Scientist: The target is a bacterial KilA-N DNA-binding domain-containing protein: MLKNKNKKIILMPQELIENKILLIRGRKVMIDADLAAMYQVKTMALNQAVKRNIKRFPEDFMFRLTSAEKEQVITNCDNLKYLKYSPHNPYVFTEPGVAMLSTVLNSEKAVLVNIQIIRTFIKIREMIISNKELRIKLEELENKTDKKFAVVFKAIANLIGNPRRDTASRKIGFKIK

The starting minibinder is: QSEEELLMNPEFKDFYLAAYEEGRRRGLDPAAFGDLLDFVLAELQQRRENGGRFESAEEFAEAIWDRFLEFLRRRRQ

Modelled complex:
């Protein structure tokens, strides 16, 4: 159920958004093709709109994955296996980058979906802040291994995918700012 | 018809961009720009419900800044 007092928002399943948020370089990000699919536009059209406004997307808003990063995402994220068949490395957008996309999207529907995506980022950050055990475990895993790339969305999915459960804690690697 | 949909049509993008530029000038942590988007939407929605007006996006951005900073502090950024 959408939660707005007097208004209706076009609903995108929350799990769909949550499963597409990745931790890369210590940042929560989403892949350009996944964002484009949620906005119901072609990835090329999204990237062209960004390029026309490139000064709004500094490096901490948007960056291109390395081939190693792309491979790690493919290995660790079942719902991102489609990247295996893409010949190029995708762009990814951080939370501030996704917020900036609201200024370049051309349809009301895409802007509404974008706002839902931003609210998902905010919800996840608030859950991480309020969940001390998760924050501590994520910091521990960040210090250990290269497995941190996909762990964010699995940790989030396990905790958020049980929103009716009080605590479904699992050991999960996750970068927290 | 929802008030959020009405806000999305007329001027929301210009108002958010102006607020973003103000945040840039003030050194706002980039991680807070998503919070800013959410805050700007709520402010424009309240403005329409209460009949308030701002004459330009730049005037809006300057007028809301102290309230936005308080909003951030409550979220324990």
């Amino acid at each position: 159920m959408l939660k707005n007092k007097n208004k209706k928002i076009i609903l995108m399943p929350q799990e769909l958004i949550e499963n597409k948020i990745l931790l890369i370089r210590g940042r929560k990000v989403m892949i350009d093709a996944d964002l484009a699919a949620m906005y119901q536009v072609k990835t090329m059209a999204l990237n062209q709109a960004v390029k026309r406004n490139i000064k709004r997307f500094p490096e901490d808003f948007m960056f291109r994955l390395t081939s190693a990063e792309k491979e790690q995402v493919i290995t660790n994220c079942d719902n991102l296996k489609y990247l295996k068949y893409s010949p190029h490395n995708p762009y990814v957008f951080t939370e501030p980058g996704v917020a900036m996309l609201s200024t370049v999207l051309n349809s009301e529907k895409a802007v509404l979906v974008n706002i839902q995506i931003i609210r998902t980022f905010i919800k996840i950050r608030e859950m991480i802040i309020s969940n001390k055990e998760l924050r501590i475990k994520l910091e521990e895993l960040e210090n250990k291994t290269d497995k941190k790339f996909a762990v964010v969305f699995k940790a989030i999915a396990n905790l958020i995918g049980n929103p009716r459960r009080d605590t479904a804690s699992r050991k999960i690697g996750f970068k927290i700012k | 018809q929802s008030e959020e949909e009405l806000l999305m049509n007329p001027e929301f993008k210009d108002f958010y961009l102006a607020a973003y530029e103000e945040g840039r000038r003030r050194g706002l942590d980039p991680a807070a720009f998503g919070d800013l988007l959410d805050f700007v939407l709520a402010e424009l929605q309240q403005r329409r419900e209460n009949g308030g007006r701002f004459e330009s996006a730049e005037e809006f951005a300057e007028a809301i800044w102290d309230r936005f900073l308080e909003f951030l502090r409550r979220r324990r950024q």

Colleague: All structures and outcomes here are computed predictions, and none is an experimental measurement.

Scientist: What happens with Phe12Asp/Glu49Lys, in the binder's second and third helices?

Colleague: Predicted affinity falls sharply, so the starting design remains the baseline. Neither original residue holds a steady contact with the target, and the variant cannot be placed reliably. Replacing an aromatic ring with a charge might disturb the binder's own packing, but the contacts offer no explanation.

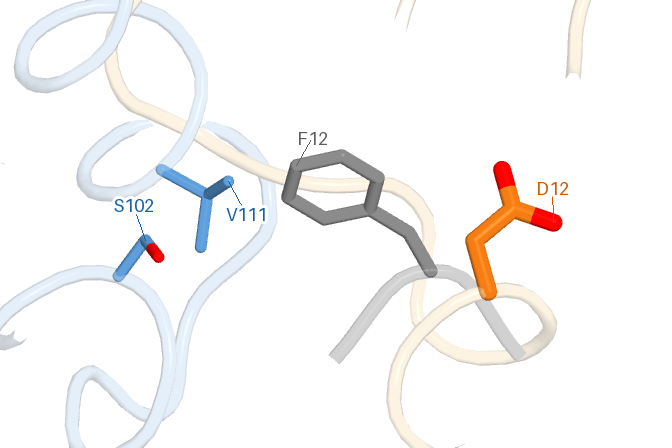
Phe12Asp is overlaid on the baseline pose near target Ser102 and Val111, with the old side chain gray, the new one orange and target residues blue. Each close-up shows one of several predicted models, with close polar atoms joined by dashes; a bond that most other predictions lack is treated as absent in the text.

Scientist: And Tyr16Thr/Ala31Asp, in the second helix and the loop after it?

Colleague: Predicted affinity increases, and this becomes the baseline. Tyr16 lies against target Ala99 and Thr103, whereas the smaller threonine only grazes the surface. Binder Tyr20 leaves target Phe61 for those same residues and hydrogen bonds to the Ala99 backbone, perhaps using the vacated room. Asp31 keeps the loop's backbone hydrogen bond to target Arg125, although it brings negative charge near target Glu95. Either edit could account for the gain.

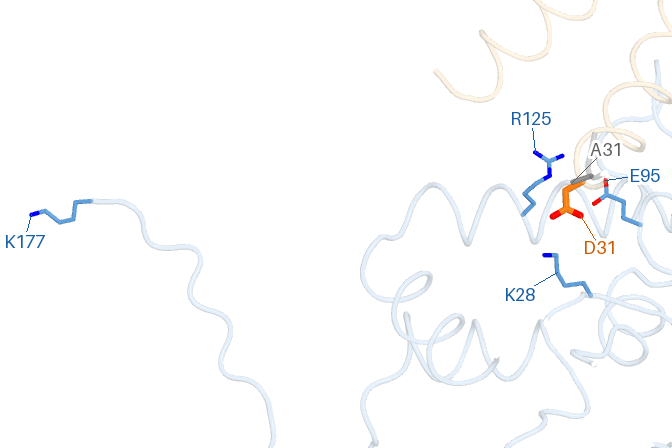
Ala31Asp is shown with target Lys28, Glu95 and Arg125.

Scientist: What about Phe12Met/Lys13Trp, side by side in the second helix?

Colleague: The calculation strongly disfavors the pair, and it is dropped. Phe12 only brushes target Val111, but Lys13 hydrogen bonds to target Asn106 and the backbone of Leu105. A rigid, bulky tryptophan probably cannot reproduce those bonds, though the variant has no dependable pose to confirm this.

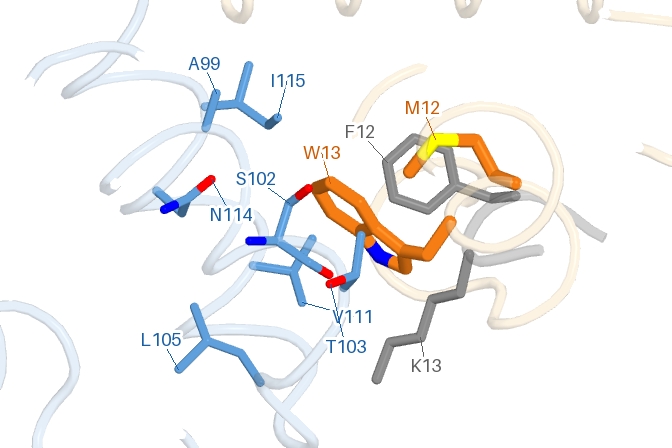
Phe12Met/Lys13Trp is overlaid on the baseline pose near target Thr103, Leu105 and Val111.

Scientist: How does Asp31Glu/Phe33Met fare, where the loop meets the third helix?

Colleague: There is a large decrease in predicted affinity, so the baseline stands. Before the edits, the Asp31 backbone bonds to target Arg125 and the Phe33 ring rests on target Phe61 and Pro96. Afterward, the binder's placement is uncertain. A flexible methionine may replace the ring poorly, but the longer acid could also contribute.

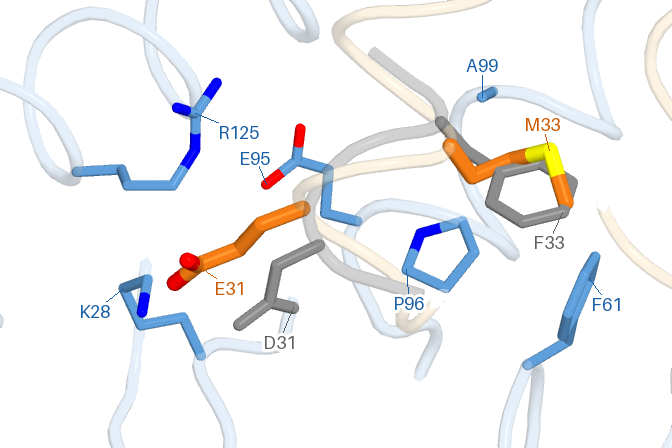
Asp31Glu/Phe33Met is overlaid on the baseline pose beside target Phe61, Pro96 and Arg125.

Scientist: Suppose the step is Asp31Ala/Leu37Phe.

Colleague: Predicted affinity falls steeply, and neither edit is kept. Alanine preserves the backbone bond to target Arg125. In the third helix, Phe37 retains leucine's contacts with target Ile115 and Ile118 and adds Ser102, but binder Leu41 loses Ile115. The larger ring may hold its neighbor off the target, though removing the aspartate could matter too.

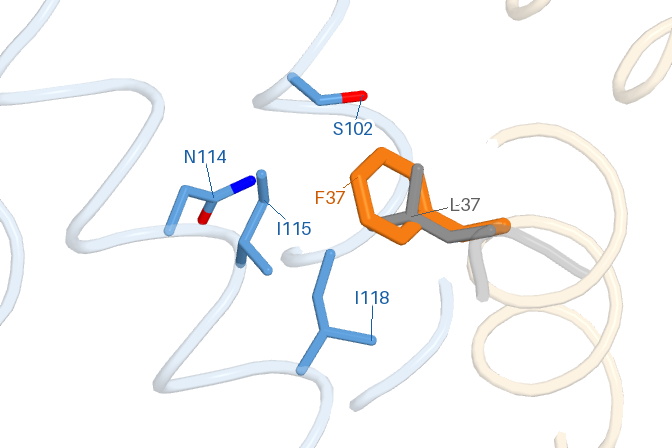
Leu37Phe is shown with target Ser102, Ile115 and Ile118.

Scientist: What does Phe33Val do by itself?

Colleague: It is disfavored by the calculation, so Phe33 stays. Valine still touches target Pro96 but no longer reaches Phe61. Nearby, binder Arg24 loses target Pro58, binder Pro30 loses Pro96, and the backbone bond from binder Asp31 to target Arg125 disappears. In this baseline, the ring seems to help seat the surrounding loop.

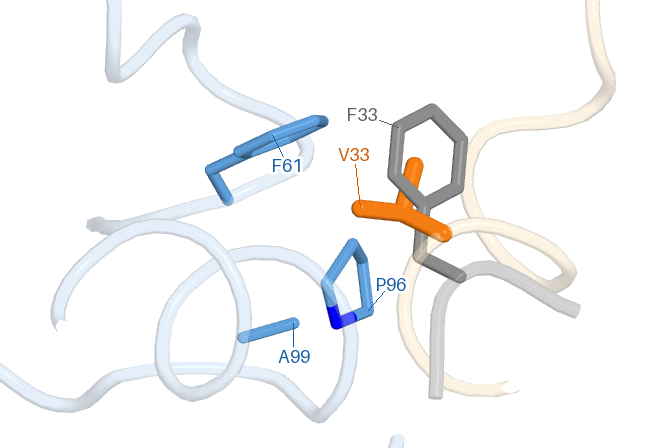
Phe33Val is shown with target Phe61, Pro96 and Ala99.

Scientist: Back in the second helix, what comes of Tyr20Asn/Arg24Ile?

Colleague: Predicted affinity rises, making this the baseline. Asn20 keeps target Met100 while giving up tyrosine's hydrogen bond and its packing against Ala99 and Thr103. Ile24 meets target Phe61, where arginine touches Pro58. Binder Phe12 and Thr16 also settle against target Ser102 and Thr103, respectively. Nonpolar cover for Phe61 and a closer helix may outweigh the losses, but the two edits cannot be separated here.

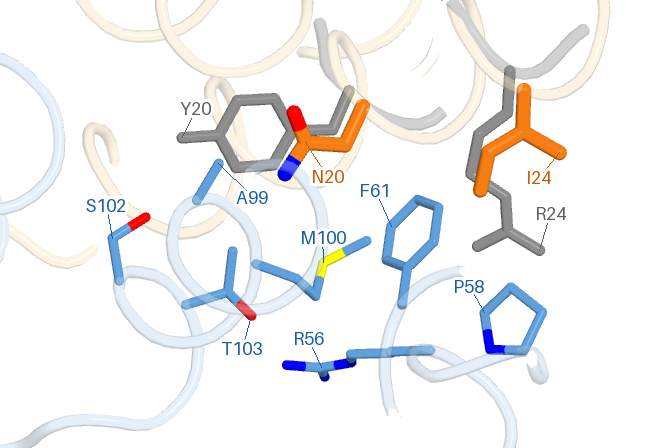
Tyr20Asn/Arg24Ile is shown with target Pro58, Phe61, Ala99 and Met100.

Scientist: And Leu17Ala, one turn earlier in that helix?

Colleague: Predicted affinity decreases greatly, and the edit is set aside. Leucine lies against target Arg56 and Met100, while alanine touches only Thr103. Binder Phe12 also loses target Ser102, and binder Leu37 loses target Ile115. With these neighbors, leucine's bulk appears to support the fit of both helices.

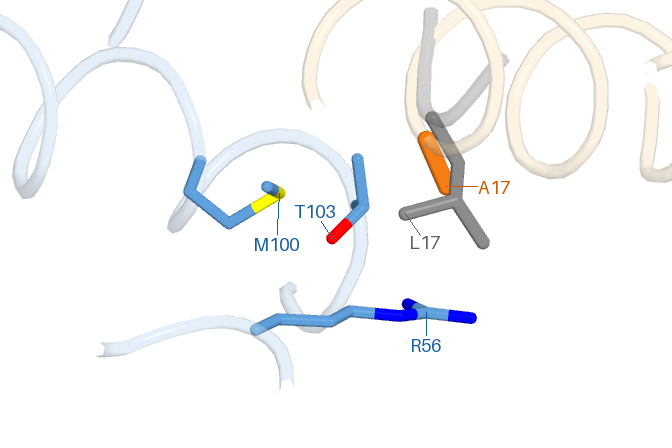
Leu17Ala is shown with target Arg56, Met100 and Thr103.

Scientist: What is the result of Thr16Tyr/Leu37Phe?

Colleague: The pair is heavily disfavored by the calculation, leaving the baseline intact. Tyr16 adds target Ala99 to Thr103, and Phe37 again adds target Ser102. Yet binder Leu7, Phe12 and Leu41 come away from target Leu112, Ser102 and Ile115, respectively. Both Phe37 variants lose that Leu41 contact, which suggests crowding, although neither tests the edit alone.

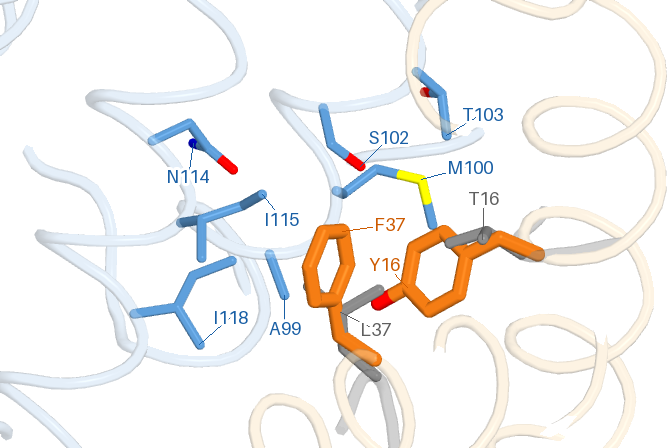
Thr16Tyr/Leu37Phe is shown with target Ala99, Ser102, Thr103, Ile115 and Ile118.

Scientist: How about Asn20Ile?

Colleague: Predicted affinity falls a long way, so the baseline is unchanged. Asn20 rests on target Met100, and the isoleucine variant yields no trustworthy arrangement. A nonpolar side chain would ordinarily suit methionine, so the contacts do not explain this.

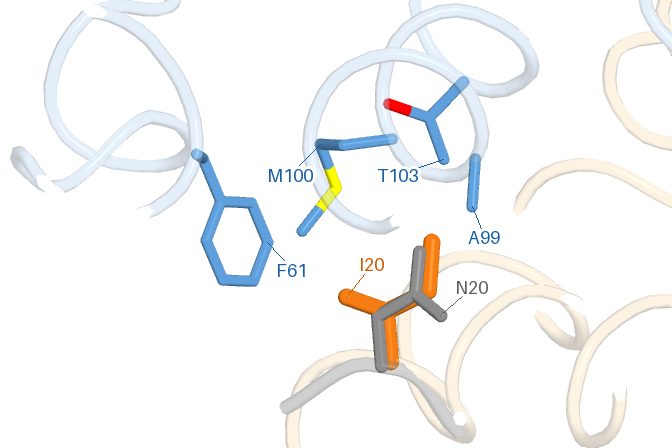
Asn20Ile is overlaid on the baseline pose near target Phe61, Ala99 and Met100.

Scientist: And Asn20Ile/Ile24Arg?

Colleague: This is favored by the calculation and becomes the baseline. Ile20 extends from target Met100 to Phe61 and Ala99. Arg24 keeps Phe61, regains Pro58 and forms a salt bridge with target Asp60, while binder Phe33 gives up Phe61. Only position 24 differs from the previous variant, so arginine there makes the difference for Ile20. Plausibly, its long stem covers the nonpolar patch while its charge fixes the helix at the edge.

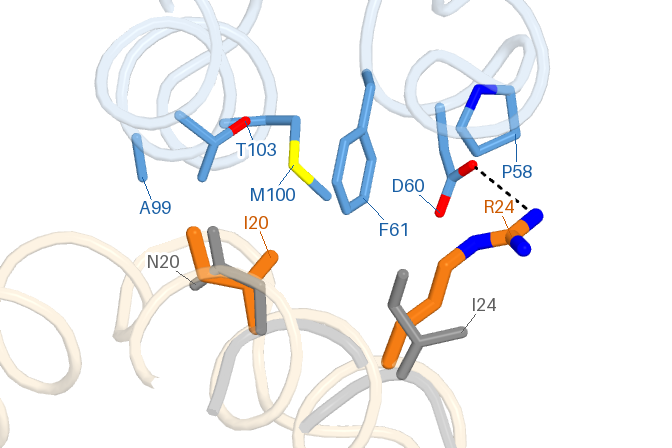
Asn20Ile/Ile24Arg is shown with target Pro58, Asp60, Phe61, Ala99 and Met100.

Scientist: What does Glu21Trp do next door?

Colleague: Predicted affinity is about the same, and the edit is not adopted. Glutamate scarcely reaches target Met100, whereas tryptophan spreads across Lys55, Arg56, Pro58, Phe61 and Met100. Elsewhere, binder Pro30 gains target Arg27 and binder Met8 loses target Ser107. The broader contact brings no clear benefit, for reasons that are not evident.

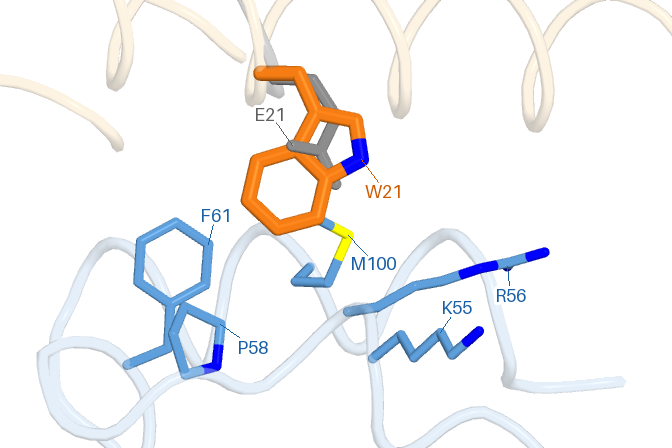
Glu21Trp is shown with target Lys55, Arg56, Pro58, Phe61 and Met100.

Scientist: What about Gln1Trp/Ile20Gln, at the binder's tip and in its second helix?

Colleague: Predicted affinity decreases, so both edits are dropped. Gln1 just skims target Ile9, and tryptophan finds no lasting partner. Gln20 hydrogen bonds to the backbones of target Ala99 and Met100 but loses Phe61, which binder Phe33 picks up again. The new bonds may not repay the cost of burying a polar group, though the terminal edit cannot be ruled out.

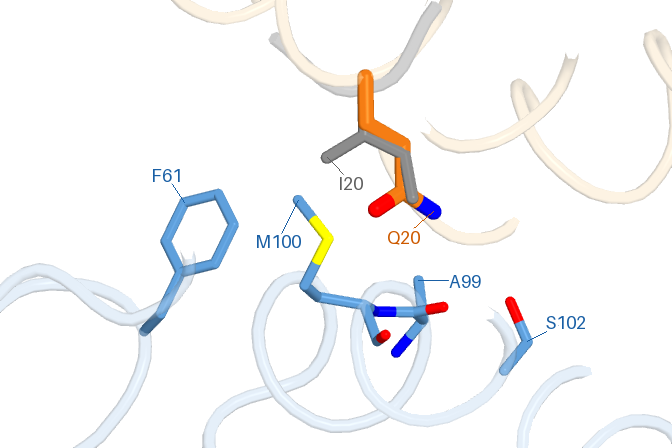
Ile20Gln is shown with target Phe61, Ala99 and Met100.

Scientist: How does Glu4Trp/Pro30Met turn out, in the first helix and the loop?

Colleague: It is strongly disfavored by the calculation and is not carried forward. Glu4 lies against target Leu112 and Glu108, despite sharing the latter's charge, and Pro30 touches target Pro96. The variant has no reliable placement. Tryptophan's bulk or the loss of proline's rigidity could be responsible, but both are guesses.

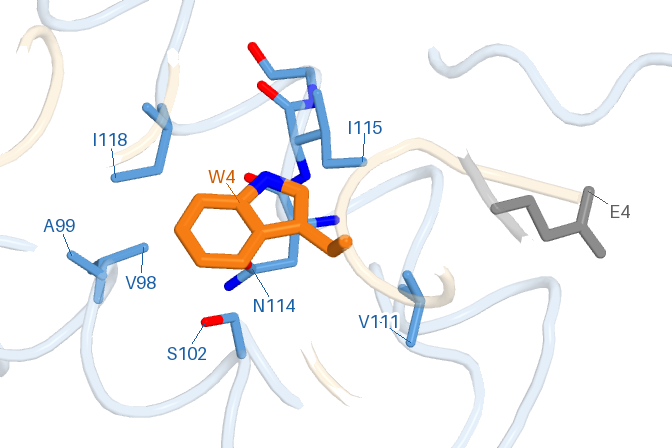
Glu4Trp is overlaid on the baseline pose with target Ser102, Val111 and Ile115.

Scientist: What does Leu17Ala do on the present baseline?

Colleague: Predicted affinity increases, and Ala17 joins the baseline. This time alanine keeps target Arg56 and Met100 while adding Thr103. Binder Asp14 gains a salt bridge to Arg56, and binder Glu4 reaches target Val111. The same edit is costly beside Asn20 and Ile24, so its effect depends on those neighbors. Perhaps Ile20 and Arg24 anchor the helix well enough that a small residue lets it nestle closer.

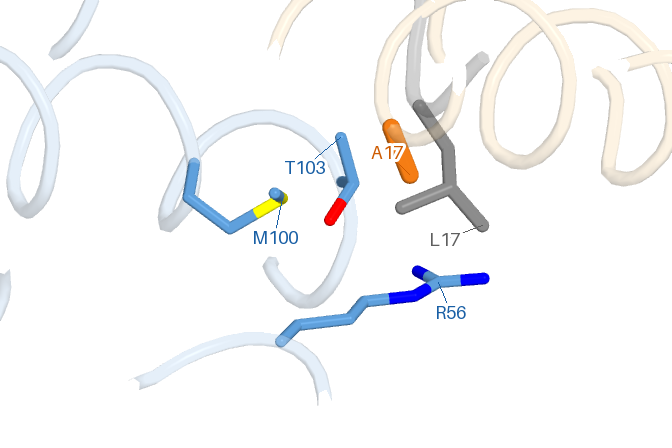
Leu17Ala is shown beside target Arg56, Met100 and Thr103.

Scientist: And Met8Phe/Phe33Val, in the first and third helices?

Colleague: Predicted affinity falls, and the baseline holds. Met8 lies along target Asn106, Ser107 and Glu108; phenylalanine keeps Glu108 but trades the loop residues for Val111, which binder Glu4 loses. Val33 retains target Pro96 and lets go of Glu95. Binder Pro30 and Leu37 gain target Pro96 and Ala99, respectively, apparently without compensating. Either edit may carry the cost.

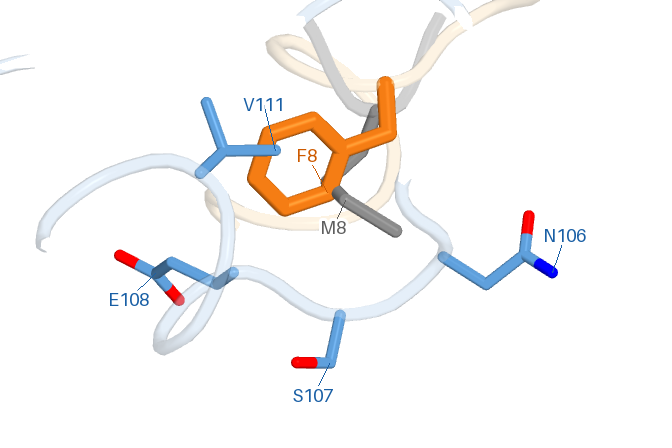
Met8Phe is shown with target Asn106, Ser107, Glu108 and Val111.

Scientist: What follows from Asp38Ala, in the third helix?

Colleague: Predicted affinity is essentially unchanged, so Asp38 stays. The salt bridge to target Arg119 vanishes and alanine only grazes Ile122, while binder Leu37 gains target Ala99. The bridge may be worth little, as is common where water competes for the charges, or the new packing may offset its loss.

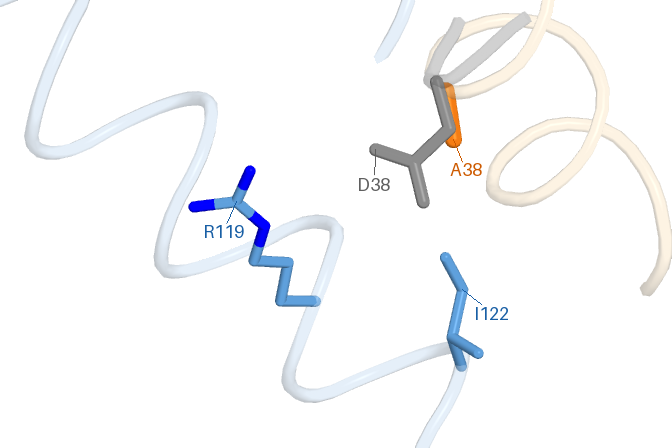
Asp38Ala is shown with target Arg119 and Ile122.

Scientist: How does Asp31Asn/Phe33Val compare?

Colleague: Predicted affinity stays roughly level, and the baseline is retained. Asn31 replaces a salt bridge to target Lys28 with a hydrogen bond, keeps the backbone bond to Arg125 and removes the like charge near Glu95. Val33 again touches only target Pro96. Since the other Val33 variants are disfavored, relief of repulsion may be offsetting a packing loss, but Asn31 is never tested alone.

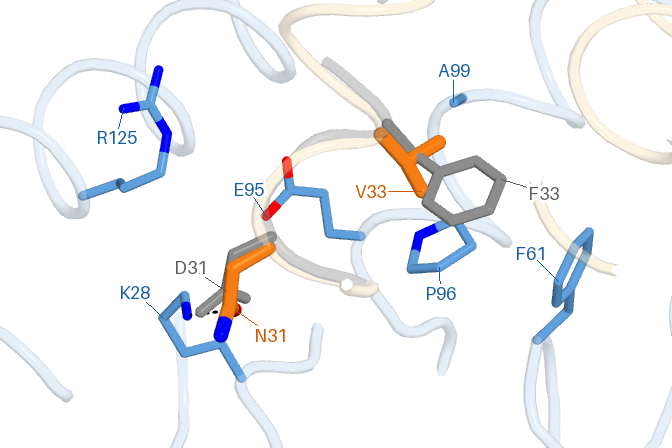
Asp31Asn/Phe33Val is shown with target Lys28, Glu95, Pro96 and Arg125.

Scientist: Which design comes out best overall?

Colleague: The one carrying Tyr16Thr/Leu17Ala/Tyr20Ile/Ala31Asp, with Arg24 restored. Its predicted affinity is far above that of the start, and its interface is modelled with confidence. Its sequence is: QSEEELLMNPEFKDFTAAAIEEGRRRGLDPDAFGDLLDFVLAELQQRRENGGRFESAEEFAEAIWDRFLEFLRRRRQ

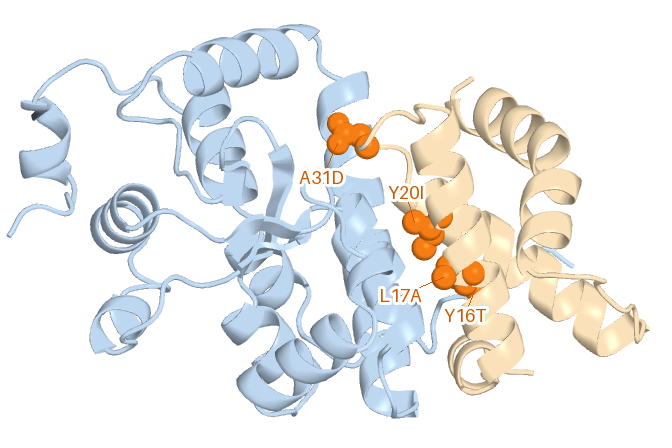
The whole final complex is shown with the target pale blue, the binder pale orange and the side chains that differ from the start as orange spheres.

Scientist: So what does this target want from a binder?

Colleague: The predictions favor a second helix fitted closely to target Phe61, Ala99, Met100 and Thr103. That means small residues at binder positions 16 and 17, nonpolar isoleucine at 20, and arginine at 24 reaching target Asp60. These work as a set: Ile20 is favored only with Arg24, and Ala17 only with both. Binder Lys13 adds hydrogen bonds to the target backbone, and binder Asp14 pairs with target Arg56.

Around that helix, the favored binder keeps flexible Met8 along the target loop, Asp31 between target Lys28 and Arg125, aromatic Phe33 on target Pro96, and leucines at 37 and 41 against target Ile118 and Ile115. The predictions discourage shrinking Phe33 on its own. Less certainly, because the evidence comes from paired edits, they discourage aromatic rings at binder positions 4, 8, 13 and 37, glutamine at 20, and replacing Phe12 or Pro30. A large ring at 21 and the salt bridge at 38 make little predicted difference, so a contact is best judged by how it affects the fit of its neighbors.